Scientist: The target is 3-dehydroquinate dehydratase: MSDKGLAIPKIIVTLSDVQNKDNVYVKEAEENSAFFDIIEYRADLKVMTIADYKDELLYIRSQFPNKKILFTYRMFDDRDRATIEAADYYEIIKFIISNDLCDIIDIDLMIYEQYMTDLLQLARQHQIEVLISHHEFQYTPRIKDMLAMYKKMITLDADYCKLAVMPYDGKDVLNLMDAVYETKQAYDTNVIGIAMGEIGKITRLACGVFGSSMTFGYVGEPVAPGQIHVRDLHHRLALY

The starting minibinder has 76 residues: SKLRKLFLKFRAEDDDEDLADLDTGGAARYFEQWFRIQGYKFDKMDEDEVKKVYKKYLKFYRWLILGDDVSYNPDD

This is the structural model for those sequences.
């Protein structure tokens, strides 16, 4: 923790389809490497075979040898449509862990308890950190429900507990920050909370205030409202 | 959606006291999400088949939100 009084969050940049020569975001990530700590590979943004995902992750390793890799397969798109069936999701995550293809694995909170249990055990055997996540694209749950979700992630022994929600108004943003703050105070664990959209942008900046351990930035062009370029994010997090 | 409406119907018929403080709208949305990742084809199922899935979902919900020890067993 810095003597400036607040912890500085890790900055994550999201990439996909990294072997595609037309994908300028890889080059821009290289150019902005000083301004982020972790690469999230979002496998769902371009559906591929498991063998192709392996090649993508090995390529990231070769291009960014000093960055941790977070592997994420988002089970639901931004319209709440399922992108994959649970059994297929399980097989992908199991393969990524078993082949040591990432440093941090994102496991969706909504997966079956038995799959969750199996994947957690496997990740521990492979010394891979676990991020358990839930994304709510349509609204912000009640504070008590957000606290229950975080508590479940904590009782499952996640290394990182992530919730991203869609605020309707400023009260929703405050409620998300409150849930993160209360969780961080109660459990002293790595909590990540994001209020999406433009109205939620402050939650990507004020992480040290409410206790969020990681924040997401972009390179190239923003892919969603409220995203902040990693250079600006890096600078502002040092001042905030 | 028709699936969320069926959830509300089944919930209204269900007097489980542990669910009295349920955010019914949120729970219906989570039911729809959960239903879809299991691979069920709603347009090919009758209401009794959907109600069986609803009951499986309640076990998952109790594990997730209420902290029960076991959500469900795929072999049940």
């Amino acid at each position: 923790m810095s003597d400036k009084g607040l912890a500085i969050p890790k900055i994550i940049v999201t990439l996909s389809d990294v072997q595609n020569k037309d994908n300028v975001y890889v080059k821009e990530a290289e150019e902005n490497s000083a301004f982020f700590d972790i690469i999230e590979y979002r496998a769902d943004l371009k559906v591929m075979t498991i063998a192709d995902y392996k090649d993508e992750l090995l390529y990231i390793r070769s291009q960014f040898p000093n960055k941790k890799i977070l592997f994420t397969y988002r089970m639901f798109d931004d319209r709440d449509r399922a992108t994959i069936e649970a059994a297929d999701y399980y097989e992908i995550i199991k393969f990524i862990i078993s082949n040591d293809l990432c440093d941090i694995i994102d496991i969706d909170l909504m997966i079956y308890e038995q799959y969750m249990t199996d994947l957690l055990q496997l990740a521990r055997q492979h010394q891979i950190e676990v991020l358990i996540s839930h994304h709510e694209f349509q609204y912000t749950p009640r504070i008590k429900d957000m606290l229950a979700m975080y508590k479940k992630m904590i009782t499952l022994d996640a290394d990182y507990c992530k919730l991203a929600v869609m605020p309707y108004d400023g009260k929703d943003v405050l409620n998300l920050m409150d849930a993160v703050y209360e969780t961080k105070q109660a459990y002293d664990t790595n909590v990540i909370g994001i209020a999406m959209g433009e109205i939620g942008k402050i939650t990507r900046l004020a992480c040290g205030v409410f206790g969020s351990s990681m924040t997401f930035g972009y390179v190239g062009e923003p892919v969603a409202p409220g995203q902040i370029h990693v250079r600006d994010l890096h600078h502002r997090l040092a001042l905030y | 959606s028709k699936l969320r409406k069926l959830f509300l119907k089944f919930r209204a018929e269900d007097d489980d006291e542990d669910l009295a403080d349920l955010d019914t709208g949120g729970a219906a949305r989570y039911f729809e999400q959960w239903f879809r990742i299991q691979g069920y084809k709603f347009d090919k199922m009758d209401e009794d088949e959907v109600k069986k899935v609803y009951k499986k979902y309640l076990k998952f919900y109790r594990w997730l939100i209420l902290g029960d020890d076991v959500s469900y067993n795929p072999d049940d």

Where does it sit?

Colleague: Its helices 2 and 3 cover a largely hydrophobic patch, including target F76, L109, M110, Y112 and M149, bordered by charged residues. All structures and binding effects here are computed predictions, not measurements. Each candidate is compared with its parent, the best design so far.

Scientist: Binder W63, in helix 3, contacts target E113, K152 and L156. How would you classify the effect of W to A there?

Colleague: Predicted binding is greatly decreased, with no reliable pose. Alanine probably leaves the ring's space empty.

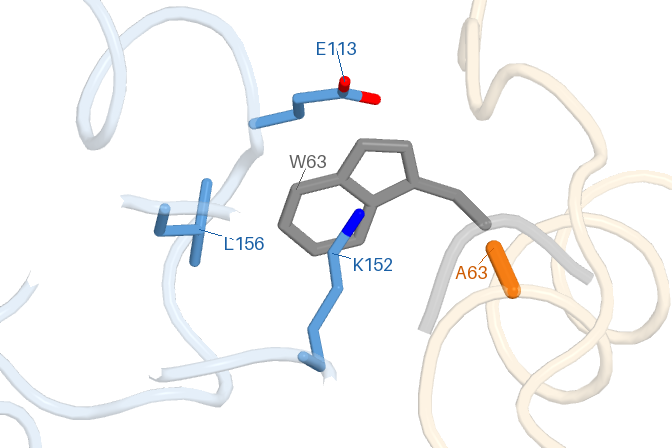
W to A at position 63, old side chain gray and new orange, with target E113, K152 and L156 in blue. Throughout, dashed lines are the polar contacts of just the one model drawn; some don't hold up in repeat predictions, and the text doesn't count them.

Scientist: Binder D23 touches target R142, while binder R29 forms a salt bridge with target E136. Is binding lower or higher after D to T at 23 and R to V at 29?

Colleague: Lower, as modelled, and the placement is uncertain. Losing the bridge may contribute, but neither substitution is isolated.

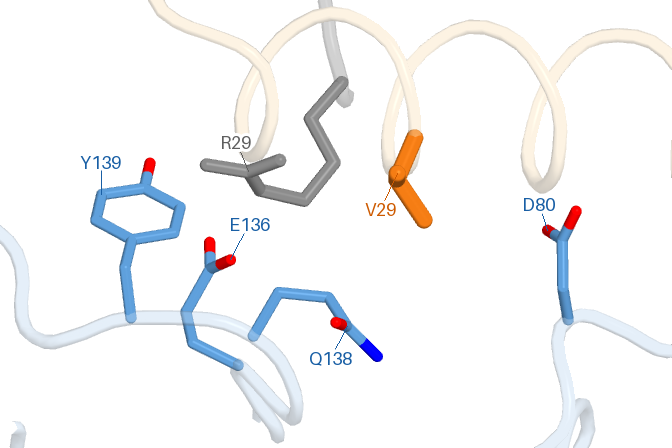
R to V at position 29, with target E136, Q138 and Y139.

Scientist: Binder Q38 hydrogen-bonds to target Y112, L64 rests against target L109 and K152, and G67 grazes that lysine. Assess Q to I at 38, L to T at 64 and G to W at 67.

Colleague: Predicted affinity falls sharply. Without a dependable pose, the three effects are hard to separate.

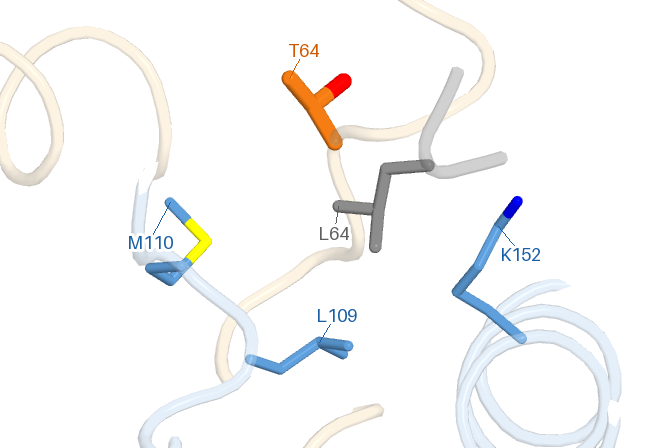
L to T at position 64, overlaid on the parent's pose, with target L109, M110 and K152.

Scientist: Binder loop residue D69 has no steady target contact. What is the effect of D to Y there?

Colleague: Computed binding decreases, and the pose is unsettled. The contacts don't explain why.

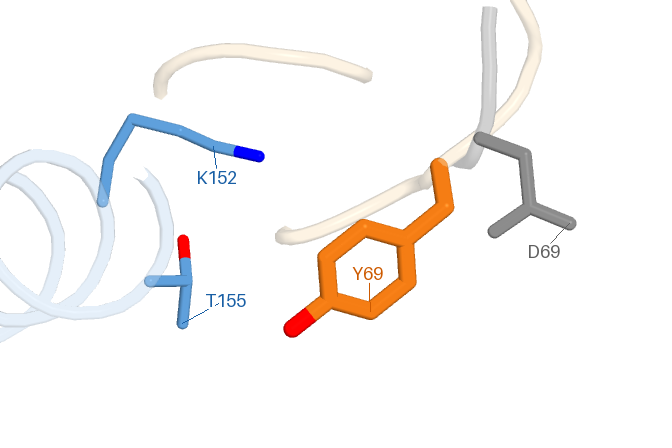
D to Y at position 69, with target K152 and T155.

Scientist: Binder Q38 bonds to target Y112, and F60 in helix 3 meets target M110. Is binding lower or higher with Q to S at 38 and F to W at 60?

Colleague: Neither; the prediction is essentially the same. Both replacements keep those contacts, which may explain the tolerance. The parent stays.

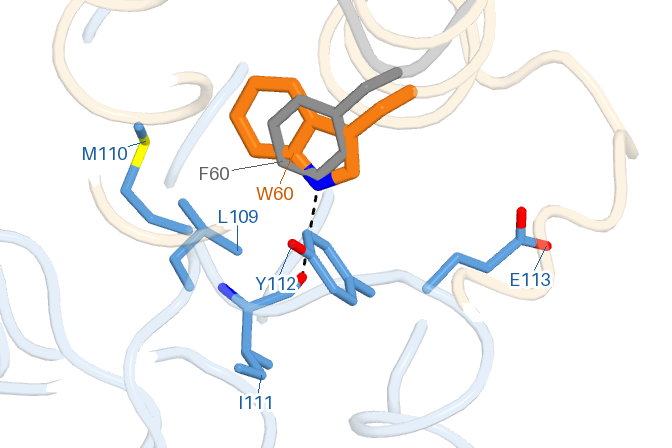
F to W at position 60, with target L109, M110 and Y112.

Scientist: Back to binder W63, against target E113, K152 and L156. Would W to Q gain or lose affinity?

Colleague: It is expected to lose a great deal, and no clear pose emerges. Glutamine can form hydrogen bonds, but apparently cannot replace a broad aromatic face.

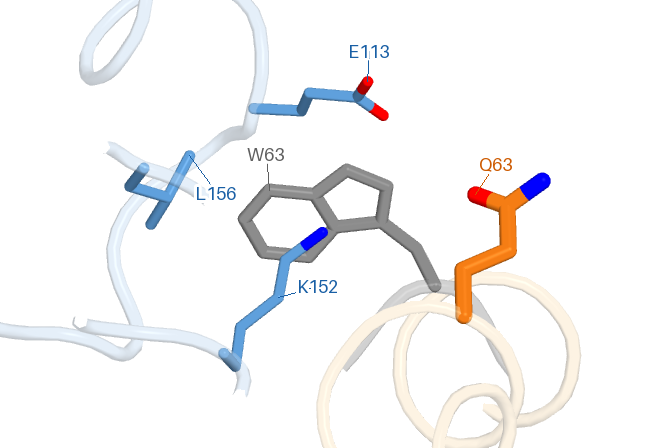
W to Q at position 63, with target E113, K152 and L156.

Scientist: Classify W to Y at that same position, together with Q to K at 33, where glutamine touches target F76 and hydrogen-bonds to D80.

Colleague: Predicted binding is about unchanged, so neither is kept. Binder K33 forms salt bridges with target D80 and E136, while Y63 still lies against target E113 and K152. Another aromatic ring may suffice, though the lysine could be masking a cost.

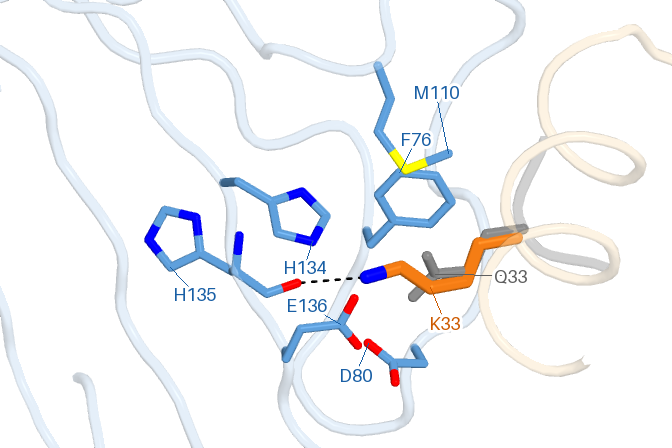
Q to K at position 33, with target F76, D80 and E136.

Scientist: In helix 2, R29 pairs with target E136, and Y30 touches target E136 and M149. Is binding lower or higher after R to I at 29 and Y to K at 30?

Colleague: Much higher, by prediction, and this becomes the parent. Binder I29 packs against target Y139, while K30 takes over the bridge to target E136, hydrogen-bonds to H134 and touches M110. Position 30 may place the charge better, though the two substitutions share the credit.

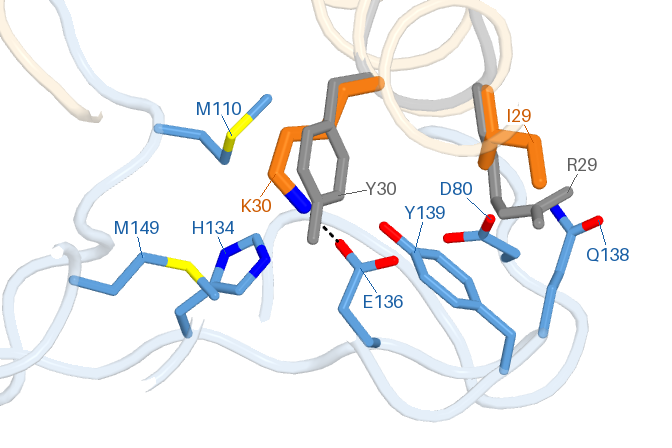
R to I at position 29 and Y to K at 30, with target M110, H134, E136 and Y139.

Scientist: Binder I37 nestles among target M75, F76 and M110, with a backbone hydrogen bond to A86. Assess I to W there.

Colleague: A large loss of affinity is predicted. Tryptophan reaches more target residues, but the backbone bond disappears. Its bulk probably disturbs how helix 2 sits.

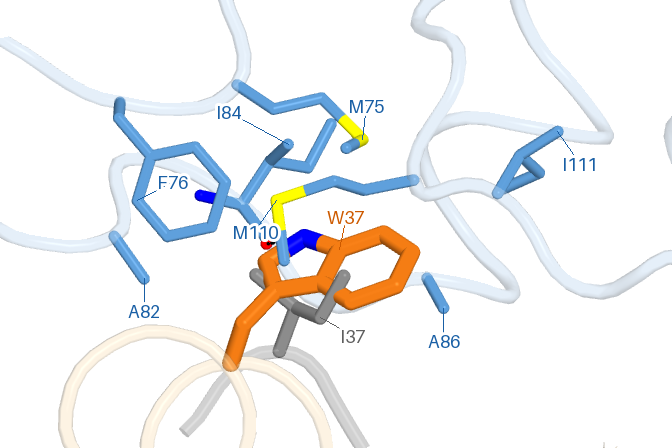
I to W at position 37, with target M75, F76, A86 and M110.

Scientist: In this parent, R4 of helix 1 hydrogen-bonds to target Q138, L64 touches target L109, M149 and K152, and loop residue P74 meets target Y115. Classify R to Q at 4, L to F at 64 and P to S at 74.

Colleague: Modelled binding decreases. Binder F64 contacts target L109, M110 and H134, while the bond at 4 and the packing at 74 vanish. Any of these could be responsible.

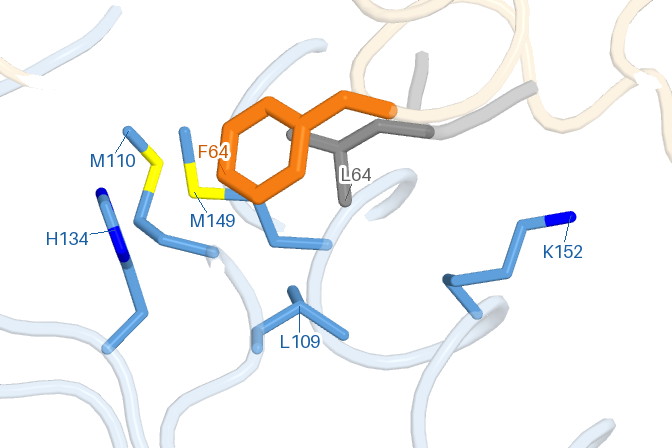
L to F at position 64, with target L109, M110 and H134.

Scientist: Binder G26 just brushes target Y139. Is binding lower or higher with G to A there, plus R to M at 4 and P to L at 74, the partners of target Q138 and Y115?

Colleague: Lower, in the prediction. Alanine settles against target Y139 and leucine against Y112 and Y115, but methionine makes no lasting contact. Losing arginine's hydrogen bond may outweigh the added packing.

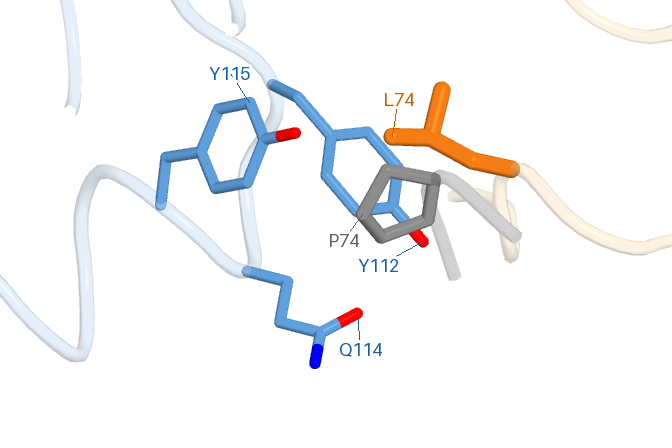
P to L at position 74, with target Y112, Q114 and Y115.

Scientist: Binder loop residue L22 only grazes target R142. Would L to M gain or lose affinity?

Colleague: It is expected to gain, and becomes the parent. Methionine's contact is just as marginal, so the reason is unclear.

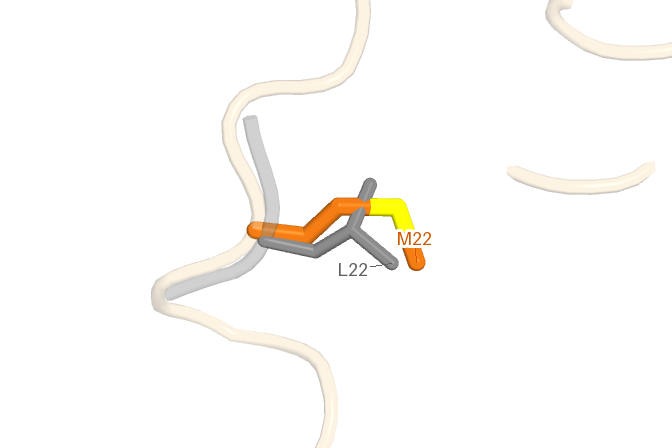
L to M at position 22, with no target residue near enough to draw.

Scientist: Binder R36 lightly touches target A82, and I65 skims target D145, A148 and M149. Classify R to I at 36 with I to Y at 65.

Colleague: Computed binding is essentially unchanged, and the parent stays. Tyrosine packs against target D145 and M149, but binder I36 remains peripheral and Q33 loses packing with target D80, perhaps offsetting that.

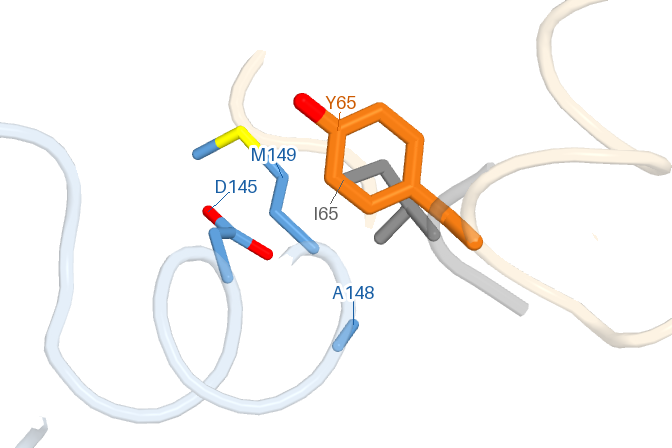
I to Y at position 65, with target D145, A148 and M149.

Scientist: With those same light contacts at 65, is binding lower or higher after I to L alone?

Colleague: Neither, as modelled, so isoleucine stays. Leucine leans on target D145 while binder L64 loses target K152, possibly an even trade.

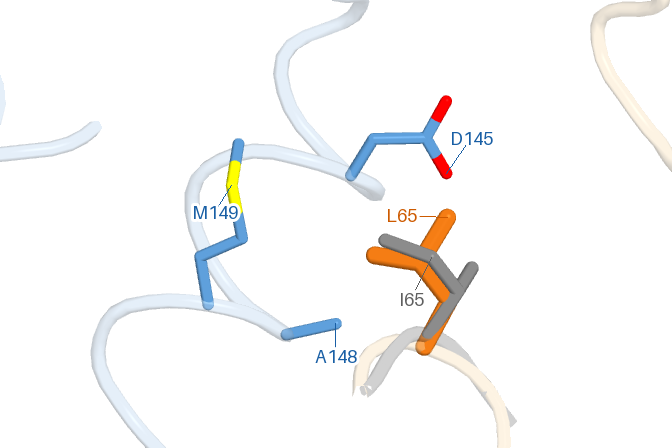
I to L at position 65, with target D145, A148 and M149.

Scientist: Binder D21 forms salt bridges with target R142 and K144, Q38 bonds to target Y112, and L64 meets target L109, M149 and K152. Assess D to Y at 21, Q to Y at 38 and L to W at 64.

Colleague: Predicted affinity drops steeply. The rings at 38 and 64 find new contacts, but both salt bridges are gone. Lost charge pairing or crowding at 64 could explain it.

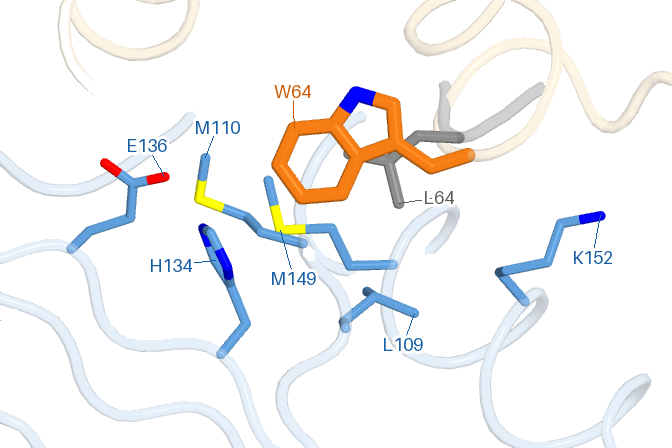
L to W at position 64, with target L109, M110, H134 and M149.

Scientist: Classify L to D alone at 64, where leucine touches target L109, M149 and K152.

Colleague: Modelled binding is greatly decreased, with no trustworthy pose. Burying a carboxylate among hydrophobic residues is probably costly, despite the nearby lysine.

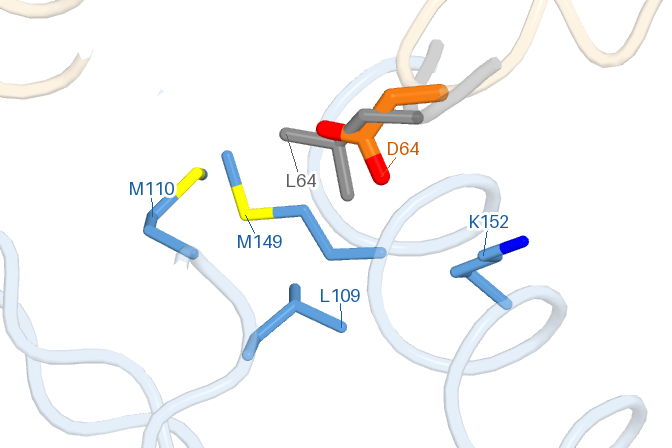
L to D at position 64, with target L109, M149 and K152.

Scientist: Binder K30 bonds to target H134 and E136, W34 rests on target M110, and L64 sits as before. Is binding lower or higher after K to M at 30, W to F at 34 and L to M at 64?

Colleague: Higher, by prediction, and all three are kept. Binder M30 packs against target M110, F34 against target Y112, and M64 against target L109, H134 and M149. Better hydrophobic fit may repay the lost salt bridge, though no single substitution can be credited.

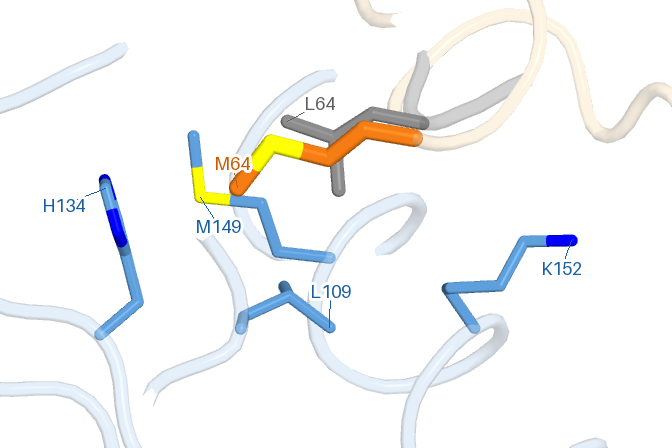
L to M at position 64, with target L109, H134 and M149.

Scientist: Which candidate is best overall?

Colleague: That last one, predicted to bind far better than the start. It carries M22, I29, M30, F34 and M64: SKLRKLFLKFRAEDDDEDLADMDTGGAAIMFEQFFRIQGYKFDKMDEDEVKKVYKKYLKFYRWMILGDDVSYNPDD

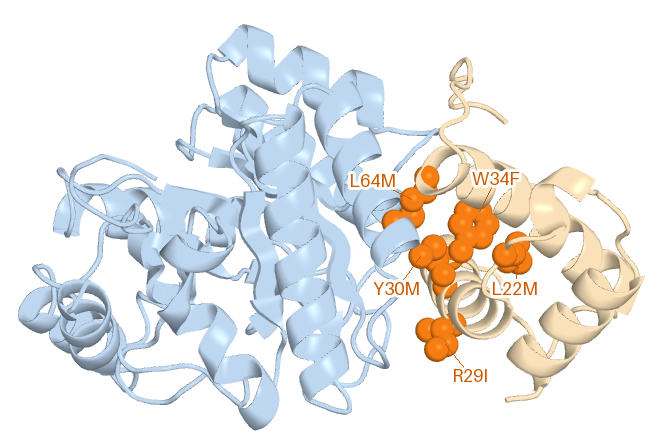
The final complex, target pale blue and binder pale orange, with side chains that differ from the start as orange spheres.

Scientist: So what does this target want from a binder?

Colleague: The predictions favor well-fitted hydrophobic side chains on the binder's helices 2 and 3: an aromatic at 63, isoleucine over tryptophan at 37, and methionine or leucine at 64. They favor isoleucine at 29 alongside lysine at 30 or, better, alongside M30 with F34 and M64. At the edges, they favor M22 and, less certainly, keeping D21 for target R142 and K144 and R4 for target Q138. Binder positions 60 and 65 appear more tolerant.

They argue against small or polar nonaromatic residues at 63, a negative charge at 64, and possibly large rings there too. On this surface, extra contacts from a bulkier side chain do not by themselves improve predicted binding.